# Mutating a minibinder against a halobacterial response regulator

The target is a response regulator from Halobacteria, possibly a single domain of it.

Target sequence: MTTTETPDRAVDERRAEHIRVLLVDDSPDYLDALAGVLGGRYPDIEVSTATSAPDAFTVLNEEPVDCIVSDYRMPSVDGLEFLSAVRDEYPNTSFIMFTNKGNETVEGEAAAIGATDYLRKAGDVGGTDRLVERIRDAVGTGA

Starting binder, a 72-residue minibinder: SRLRRRKRKLARKMLKLGLYSYAEIEELKDELPDLVEAYEAEGTEDEVEDAKQFYNVSLELIEIVYERRAAQ

Predicted starting complex, target first:
Amino acid sequence: MTTTETPDRAVDERRAEHIRVLLVDDSPDYLDALAGVLGGRYPDIEVSTATSAPDAFTVLNEEPVDCIVSDYRMPSVDGLEFLSAVRDEYPNTSFIMFTNKGNETVEGEAAAIGATDYLRKAGDVGGTDRLVERIRDAVGTGA
Amino acid sequence: SRLRRRKRKLARKMLKLGLYSYAEIEELKDELPDLVEAYEAEGTEDEVEDAKQFYNVSLELIEIVYERRAAQ
């Protein structure tokens, strides 16, 4: 019979092992604030940020990422182009398109390329709770 | 631009909320809608959208600080 190698305290730290989230958006002020909320309110979430698709790939190449949360409207490489490139290189990484004002065409295209979820940025306080629920769903259920 | 600099200055303060008194945090909170109004008057559609996103998330940061202090 196998012995249990994980003490109760170590289990808490390893079971609370963080969901590693990469936020991609071309606004550094928004990214810093959002990273602060996610890291400050949700102890199971570790956050990295990138202000462009190329910077996001630098992060993906350097550290494990469980879920990408990407805006659609970004200069040069937009979120759909980024999603397509992610699926070529990281087919199993969860990808949530997180953008303001849903466009039915963009949502449909994101789904067709293989986005895990598509979520609108809320216009009110508390919108990050919904994002975190979707992040947990995407990585916890294997969706 | 002056709006971009103003937003960046406020964003830096948001990262340091733990160092401020409740009164100082309330002053920062009151600056947020003024910033959005300034962008609505002078900014591009994309800049206004970015400012509104920043506003909403900054309010959540402030809530976190209040919740943590209330729990202590």

Every structure and outcome here comes from computational prediction, not from a laboratory measurement.

## 1. Ile64Val

The binder's Ile64, on helix 3, rests against target Val37 and Arg41. Is Ile64Val predicted to improve on the starting design?

Yes, an improvement, and it becomes the working design. Valine keeps those contacts and adds target Gly40. Elsewhere, binder Asp50 gains a salt bridge to target Lys101, while binder Glu60 loses its bridge to Arg41. The shorter side chain may let the helices sit closer.

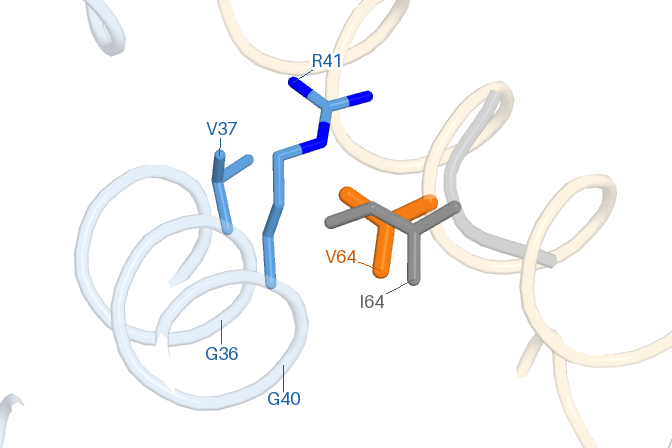
Ile64Val beside target Gly36, Val37, Gly40 and Arg41, with the old side chain gray, the new one orange and target residues blue. In every panel, a dashed line is a polar contact in that particular model; only those that persist from model to model count as bonds in the text.

## 2. Leu59Met

Leu59, on binder helix 3, touches Val125 in a target loop. What is the expected effect of Leu59Met on binding?

It is expected to diminish binding sharply, so leucine stays. Methionine still reaches Val125. Binder Glu60 regains target Arg41 but loses Val125 and a hydrogen bond to the Gly127 backbone. These shifts hardly explain so large a fall.

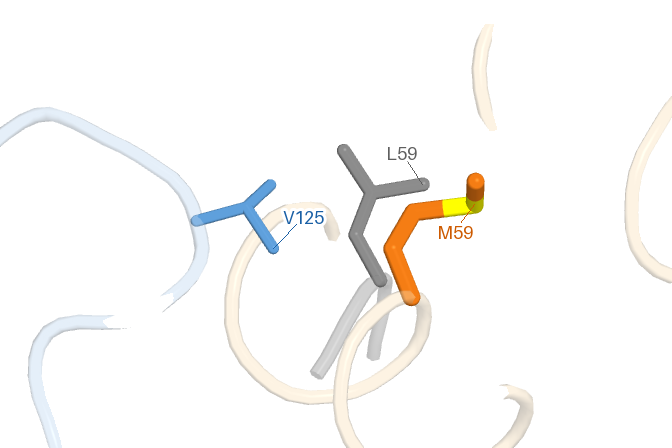
Leu59Met with target Val125.

## 3. Glu60Tyr

Glu60, on binder helix 3, lies against target Val37, Val125 and Thr128, hydrogen-bonding to Thr128 and the backbone of Gly126 and Gly127. Does Glu60Tyr send predicted binding up, down or nowhere?

Far down, and the variant is discarded. It cannot be placed reliably on the target. A bulky, neutral ring probably cannot replace a carboxylate that accepts hydrogen bonds at the start of a target helix.

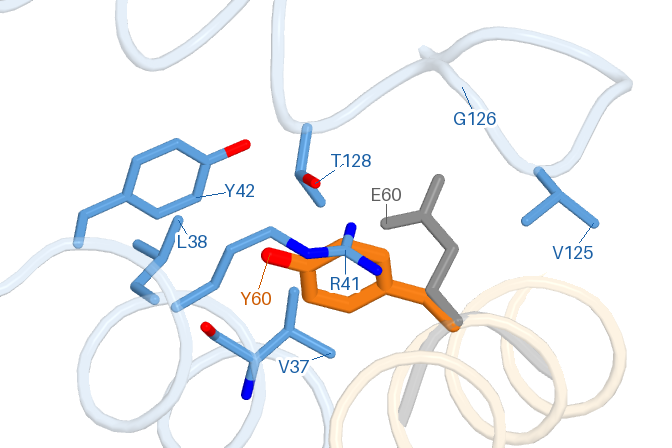
Glu60Tyr overlaid on the earlier pose, near target Val37, Arg41, Val125, Gly126 and Thr128.

## 4. Leu15Met, Gln53Arg, Glu60Ile, Leu61Phe

Leu15, on binder helix 1, touches target Asp32. On helix 3, Gln53 meets target Tyr30, Asn100 and Lys121, Glu60 holds the target's Val125 to Thr128 stretch, and Leu61 covers target Ala33, Gly36 and Val37. Does predicted binding drop with these four mutations?

Yes, it drops steeply, and none is kept. No trustworthy complex emerges. Losing the Glu60 carboxylate is a plausible cause, though the other mutations may contribute.

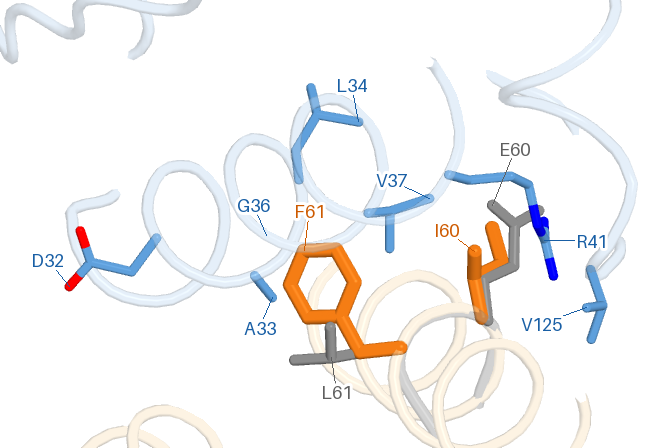
Glu60Ile and Leu61Phe overlaid on the earlier pose, near target Ala33, Gly36, Val37, Arg41 and Val125.

## 5. Ala11Phe, Val64Ile, Glu67Pro, Arg68His

Ala11, on binder helix 1, touches target Asp29. On helix 3, Val64 meets target Val37, Gly40 and Arg41, Glu67 pairs with Arg41, and Arg68 grazes Gly40. Does modelled binding get worse or better?

Much worse, most likely, so the working design stands. The binder's placement becomes uncertain. Proline may disrupt the helix as well as removing a salt bridge, and phenylalanine may crowd the interface, but neither is tested alone.

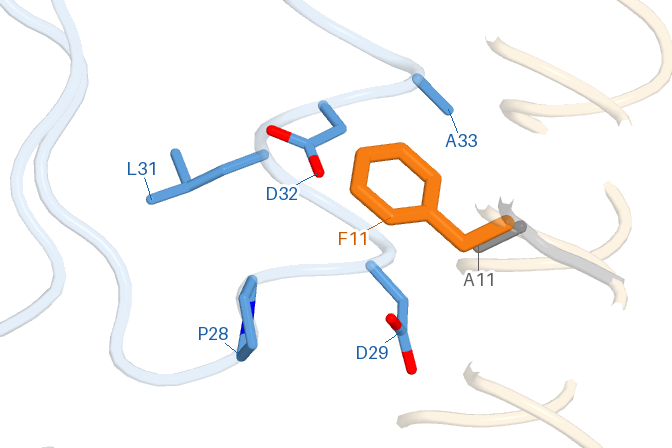
Ala11Phe overlaid on the earlier pose, near target Pro28, Asp29 and Asp32.

## 6. Leu15Lys

The binder's Leu15, on helix 1, sets a hydrophobic side chain against the target's acidic Asp32. Any predicted binding benefit from Leu15Lys?

Yes, a predicted benefit, and it joins the working design. Lysine preserves the contact and adds a salt bridge to Asp32, so matching the charge is the likely source of the gain.

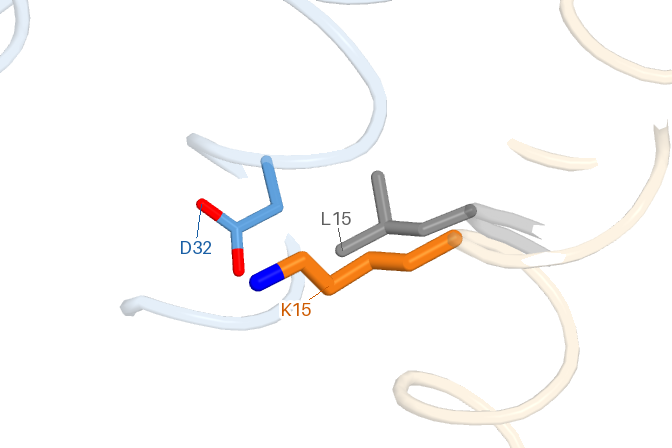
Leu15Lys with target Asp32.

## 7. Ala11Glu, Asp46Ser, Leu61Phe, Val64Leu

Ala11, on binder helix 1, adjoins target Asp29. On helix 3, Asp46 pairs with target Arg73, while Leu61 and Val64 flank target Val37. Is this variant predicted to improve on the working design?

No, a long step backward, and it is set aside. Its docking is unreliable. Like charges near Asp29, a lost salt bridge and extra bulk around Val37 could each be responsible.

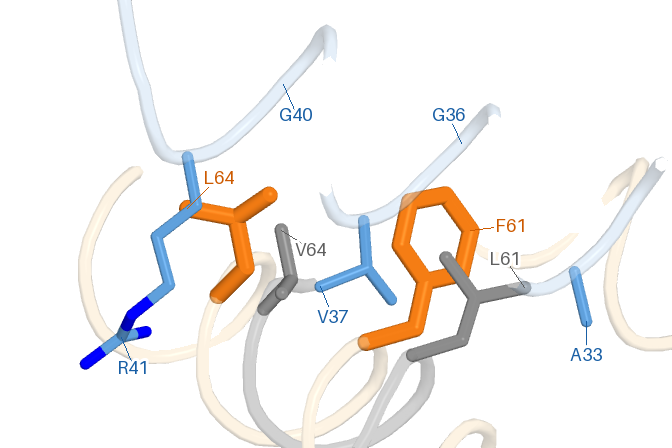
Val64Leu and Leu61Phe with target Ala33, Gly36, Val37, Gly40 and Arg41.

## 8. Lys7Glu, Asp46Lys, Phe54Ser, Asn56Gln

Lys7, on binder helix 1, forms a salt bridge with target Asp29. On helix 3, Asp46 pairs with target Arg73, Phe54 leans on Asp29, and Asn56 touches target Gly123. What should these mutations do to binding?

They are expected to diminish it greatly and are not retained. No dependable binding arrangement appears. The charge reversals could turn attraction into repulsion, and serine removes aromatic surface, but their shares cannot be separated.

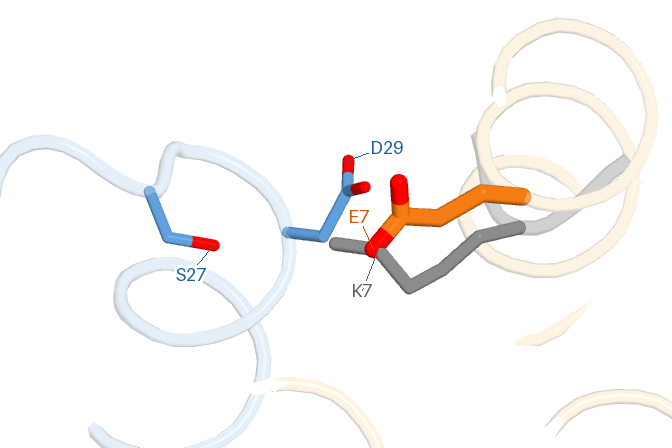
Lys7Glu overlaid on the earlier pose, near target Ser27 and Asp29.

## 9. Arg8Leu, Glu49Tyr, Val64Ala, Glu67Lys

Arg8, on binder helix 1, brushes target Asp29. On helix 3, Glu49 hydrogen-bonds to target Asn100 and touches Lys101, Val64 sits by target Val37, Gly40 and Arg41, and Glu67 pairs with Arg41. Is predicted binding up, down or flat?

Down, by a lot, leaving the working design unchanged. The complex is too uncertain to read. Removing acids beside the target's Lys101 and Arg41 may hurt, as may the reduced packing from alanine.

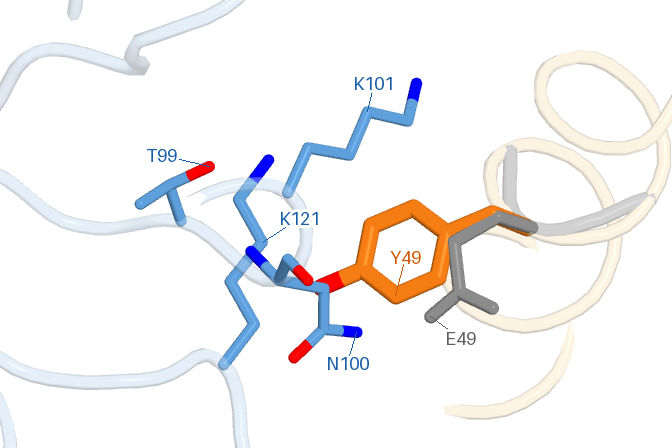
Glu49Tyr overlaid on the earlier pose, near target Thr99, Asn100, Lys101 and Lys121.

## 10. Lys15Arg, Gln53Tyr, Val57Leu, Glu67Asp

Lys15, on binder helix 1, pairs with target Asp32. On helix 3, Gln53 touches target Tyr30 and hydrogen-bonds to Lys121, Val57 nestles against target Tyr30, Ala33 and Leu34, and Glu67 pairs with target Arg41. Does modelled binding drop?

Yes, it drops, and the variant is passed over. Arg15 bridges to both target Asp29 and Asp32, but Tyr53 lacks the Lys121 hydrogen bond, Leu57 loses Tyr30, and the shorter Asp67 loses Arg41. Binder Lys7 also gives up its bridge to Asp29. Together, the losses seem to outweigh the new contacts.

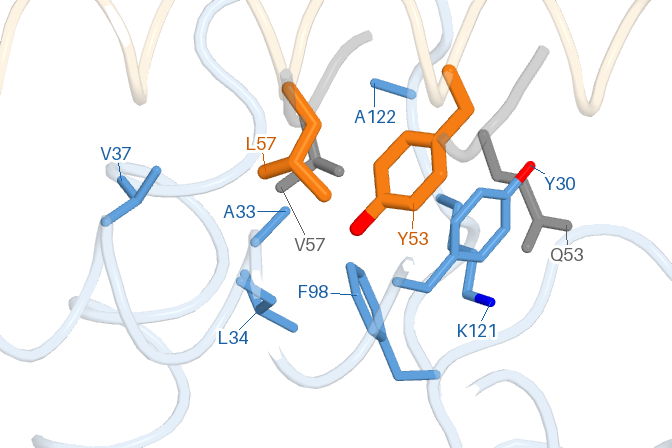
Gln53Tyr and Val57Leu with target Tyr30, Ala33, Leu34, Val37 and Lys121.

## 11. Gly43Ala

Gly43 lies in a binder loop and makes no lasting contact with the target. Does predicted binding get worse or better with Gly43Ala?

Most likely neither, so glycine stays. Alanine is also clear of the target, which probably explains the indifference, although binder Glu60 picks up a contact with target Gly126.

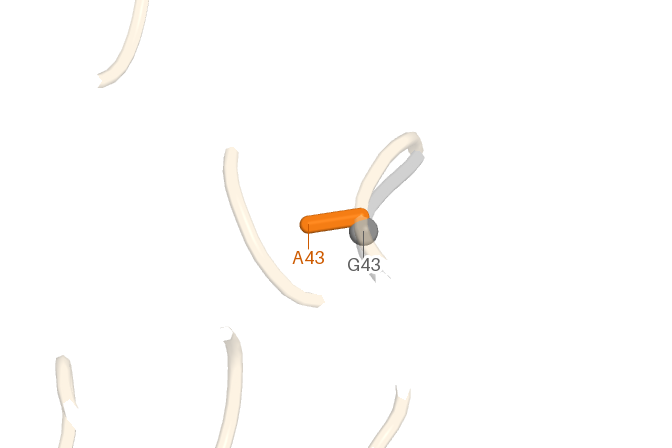
Gly43Ala, with no target residue near enough to draw.

## 12. Arg4Lys, Met14Leu, Glu37Lys, Arg68Ala

The binder's Arg4 and Met14 (helix 1) and Glu37 (helix 2) have no consistent target partner, while Arg68 (helix 3) skims target Gly40. Any predicted benefit from these four mutations?

Yes, a predicted benefit, and all four enter the working design. Lys4 just reaches target Asp29, while Leu14, Lys37 and Ala68 make no stable contact. The contacts do not explain the gain, and no single mutation can be credited.

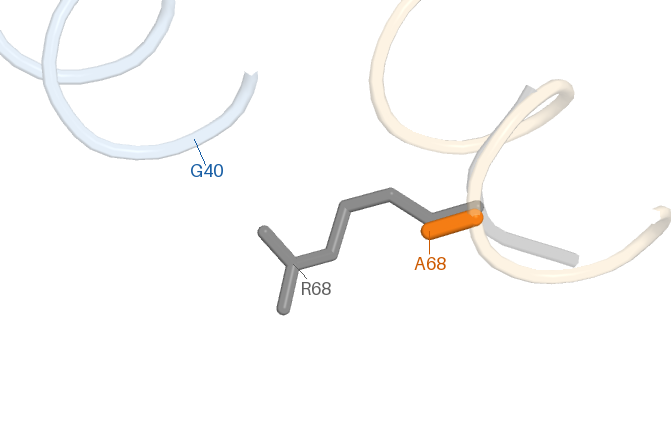
Arg68Ala with target Gly40.

## 13. Tyr22Asp

Tyr22, on binder helix 2, does not engage the target. Is Tyr22Asp predicted to improve on the working design?

No, it is roughly equal and is not adopted. Aspartate also stays out of the interface. Binder Gln53, Asn56 and Glu60 lose contacts with target Ala122, Asp124 and Gly127 respectively, apparently at little cost.

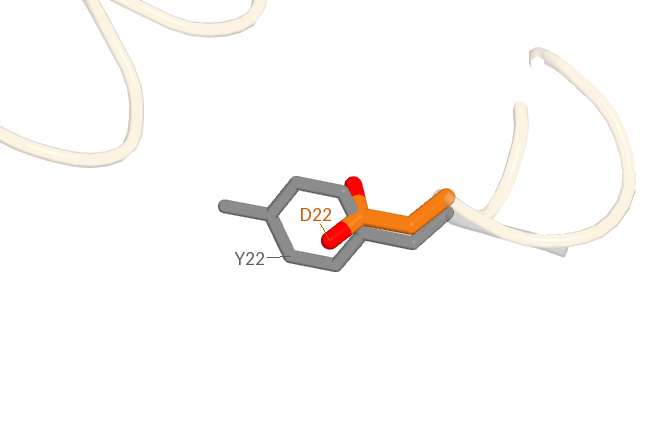
Tyr22Asp, with no target residue within drawing range.

## 14. Arg8Gln

Arg8, on binder helix 1, makes only glancing contact with target Asp29. How is Arg8Gln expected to affect binding?

It is expected to have essentially no effect, and arginine remains. Glutamine touches Asp29 just as lightly, and binder Gln53 loses a hydrogen bond to the target's Ala122 backbone. With no salt bridge to lose, the charge here probably matters little.

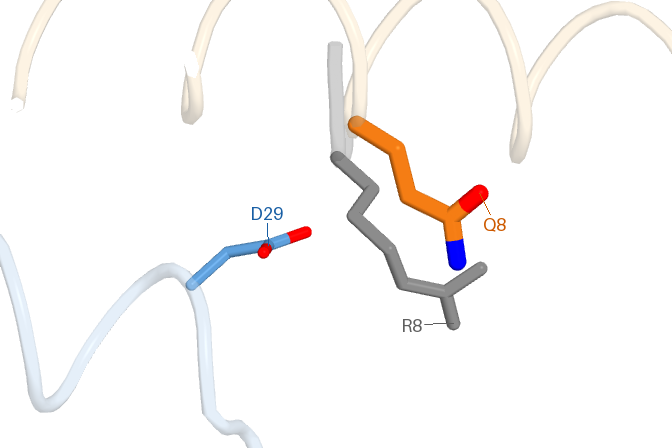
Arg8Gln with target Asp29.

## 15. Leu61Phe

Leu61, on binder helix 3, fits against target Ala33, Gly36 and Val37. With Leu61Phe alone, is modelled binding up, down or flat?

Down, so leucine is kept. Phenylalanine retains Gly36 and Val37 but loses Ala33, and binder Glu60 loses its hydrogen bond to target Gly127. The rigid ring seems to fit this patch of small residues less well. It may have contributed to the falls in variants 4 and 7.

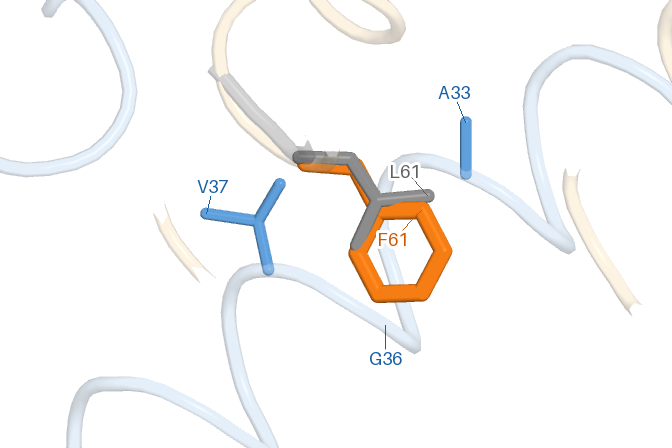
Leu61Phe with target Ala33, Gly36 and Val37.

## 16. Phe54Asn, Ser58Ile, Glu63Asp, Val64Trp

On binder helix 3, Phe54 touches target Asp29, Ser58 grazes target Ala33, Glu63 pairs with target Arg41, and Val64 meets target Val37, Gly40 and Arg41. Does predicted binding drop with this variant?

Yes, it drops heavily, and nothing carries forward. The binder finds no convincing position. Tryptophan and isoleucine may crowd the target helix, though losing the Phe54 ring or shortening Glu63 could also matter.

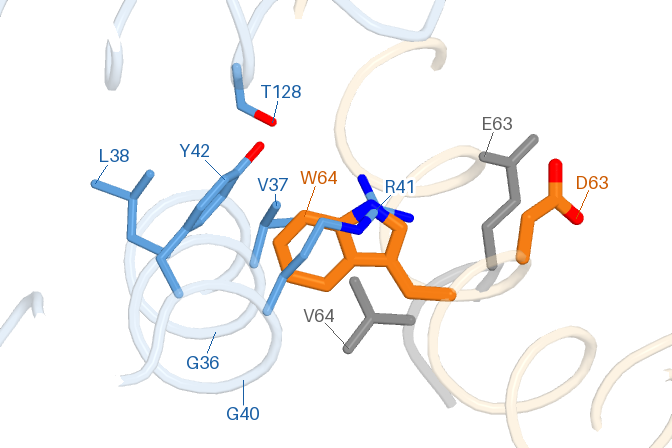
Val64Trp and Glu63Asp overlaid on the earlier pose, near target Val37, Gly40, Arg41 and Thr128.

## 17. Lys7Thr

Lys7, on binder helix 1, now lies against target Asp29 without a salt bridge. Is modelled binding worse or better with Lys7Thr?

Most likely neither, and the working design keeps lysine. Threonine touches Asp29 too, suggesting that this contact does not need a positive charge.

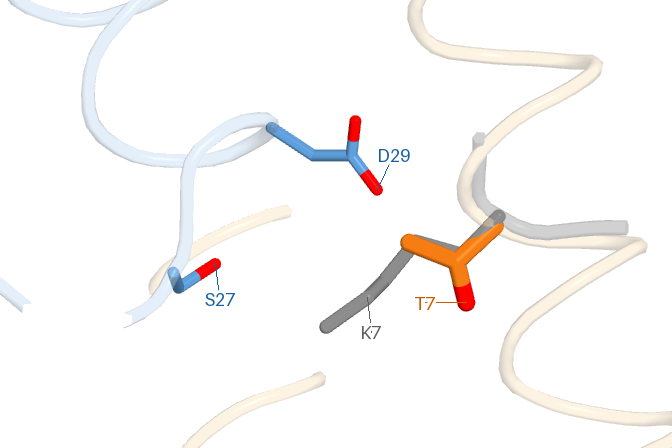
Lys7Thr with target Ser27 and Asp29.

## 18. Lys7Thr, Ala11Gly, Tyr20Phe, Pro33Ala

Lys7 and Ala11, on binder helix 1, both touch target Asp29. The binder's Tyr20 (a loop) and Pro33 (helix 2) have no regular target contact. Any predicted benefit from this combination?

Yes, a predicted benefit, and all four are kept. Thr7 holds its contact, Gly11 only brushes Asp29, and Phe20 and Ala33 stay off the target. Binder Phe54 gains contact with target Tyr30. Since Lys7Thr alone is neutral, the gain probably involves the other mutations, perhaps through a small shift in helix packing.

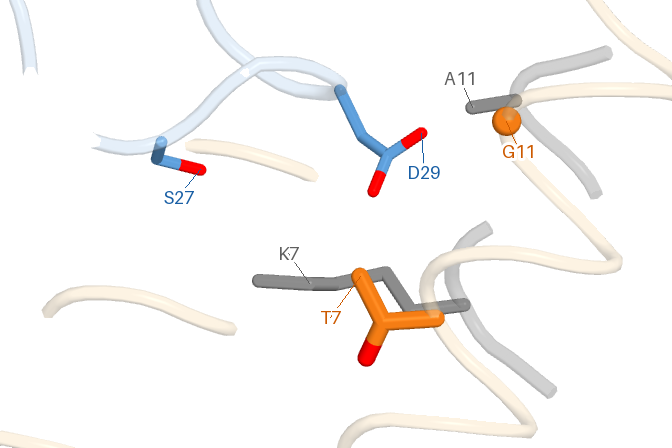
Lys7Thr and Ala11Gly with target Ser27 and Asp29.

## What this target wants from a binder

Variant 18 is the best design overall and is predicted to bind far better than the start, with a confidently modelled interface. It combines the mutations of variants 1, 6, 12 and 18.

Final sequence: SRLKRRTRKLGRKLKKLGLFSYAEIEELKDELADLVKAYEAEGTEDEVEDAKQFYNVSLELIEVVYEARAAQ

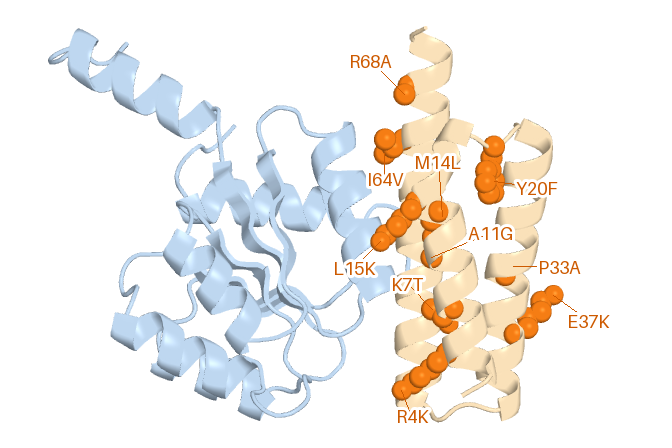
The final complex, with the target pale blue, the binder pale orange and side chains that differ from the start as orange spheres.

The predictions favor an interface carried by binder helix 3, with modest aliphatic side chains along the target helix spanning Tyr30 to Arg41. Val57 meets target Tyr30, Ala33 and Leu34, Leu61 covers Ala33, Gly36 and Val37, and Val64 meets Val37, Gly40 and Arg41. Binder Phe54 adds a ring against target Asp29 and Tyr30, and position 59 prefers leucine to methionine.

Around this core, the models favor complementary polar groups. Binder Glu60 hydrogen-bonds to target Thr128 and, with Glu63 and Glu67, pairs with target Arg41. Binder Asp46 and Asp50 pair with target Arg73 and Lys101, while binder Glu49, Gln53 and Asn56 hydrogen-bond to target loops. On helix 1, lysine at 15 suits target Asp32, whereas positions 7 and 8 tolerate neutral residues.

The predictions argue against aromatic bulk at 60 or 61. They also caution against reversed interface charges, proline in helix 3 and a large residue at 64, although those appear only alongside other mutations.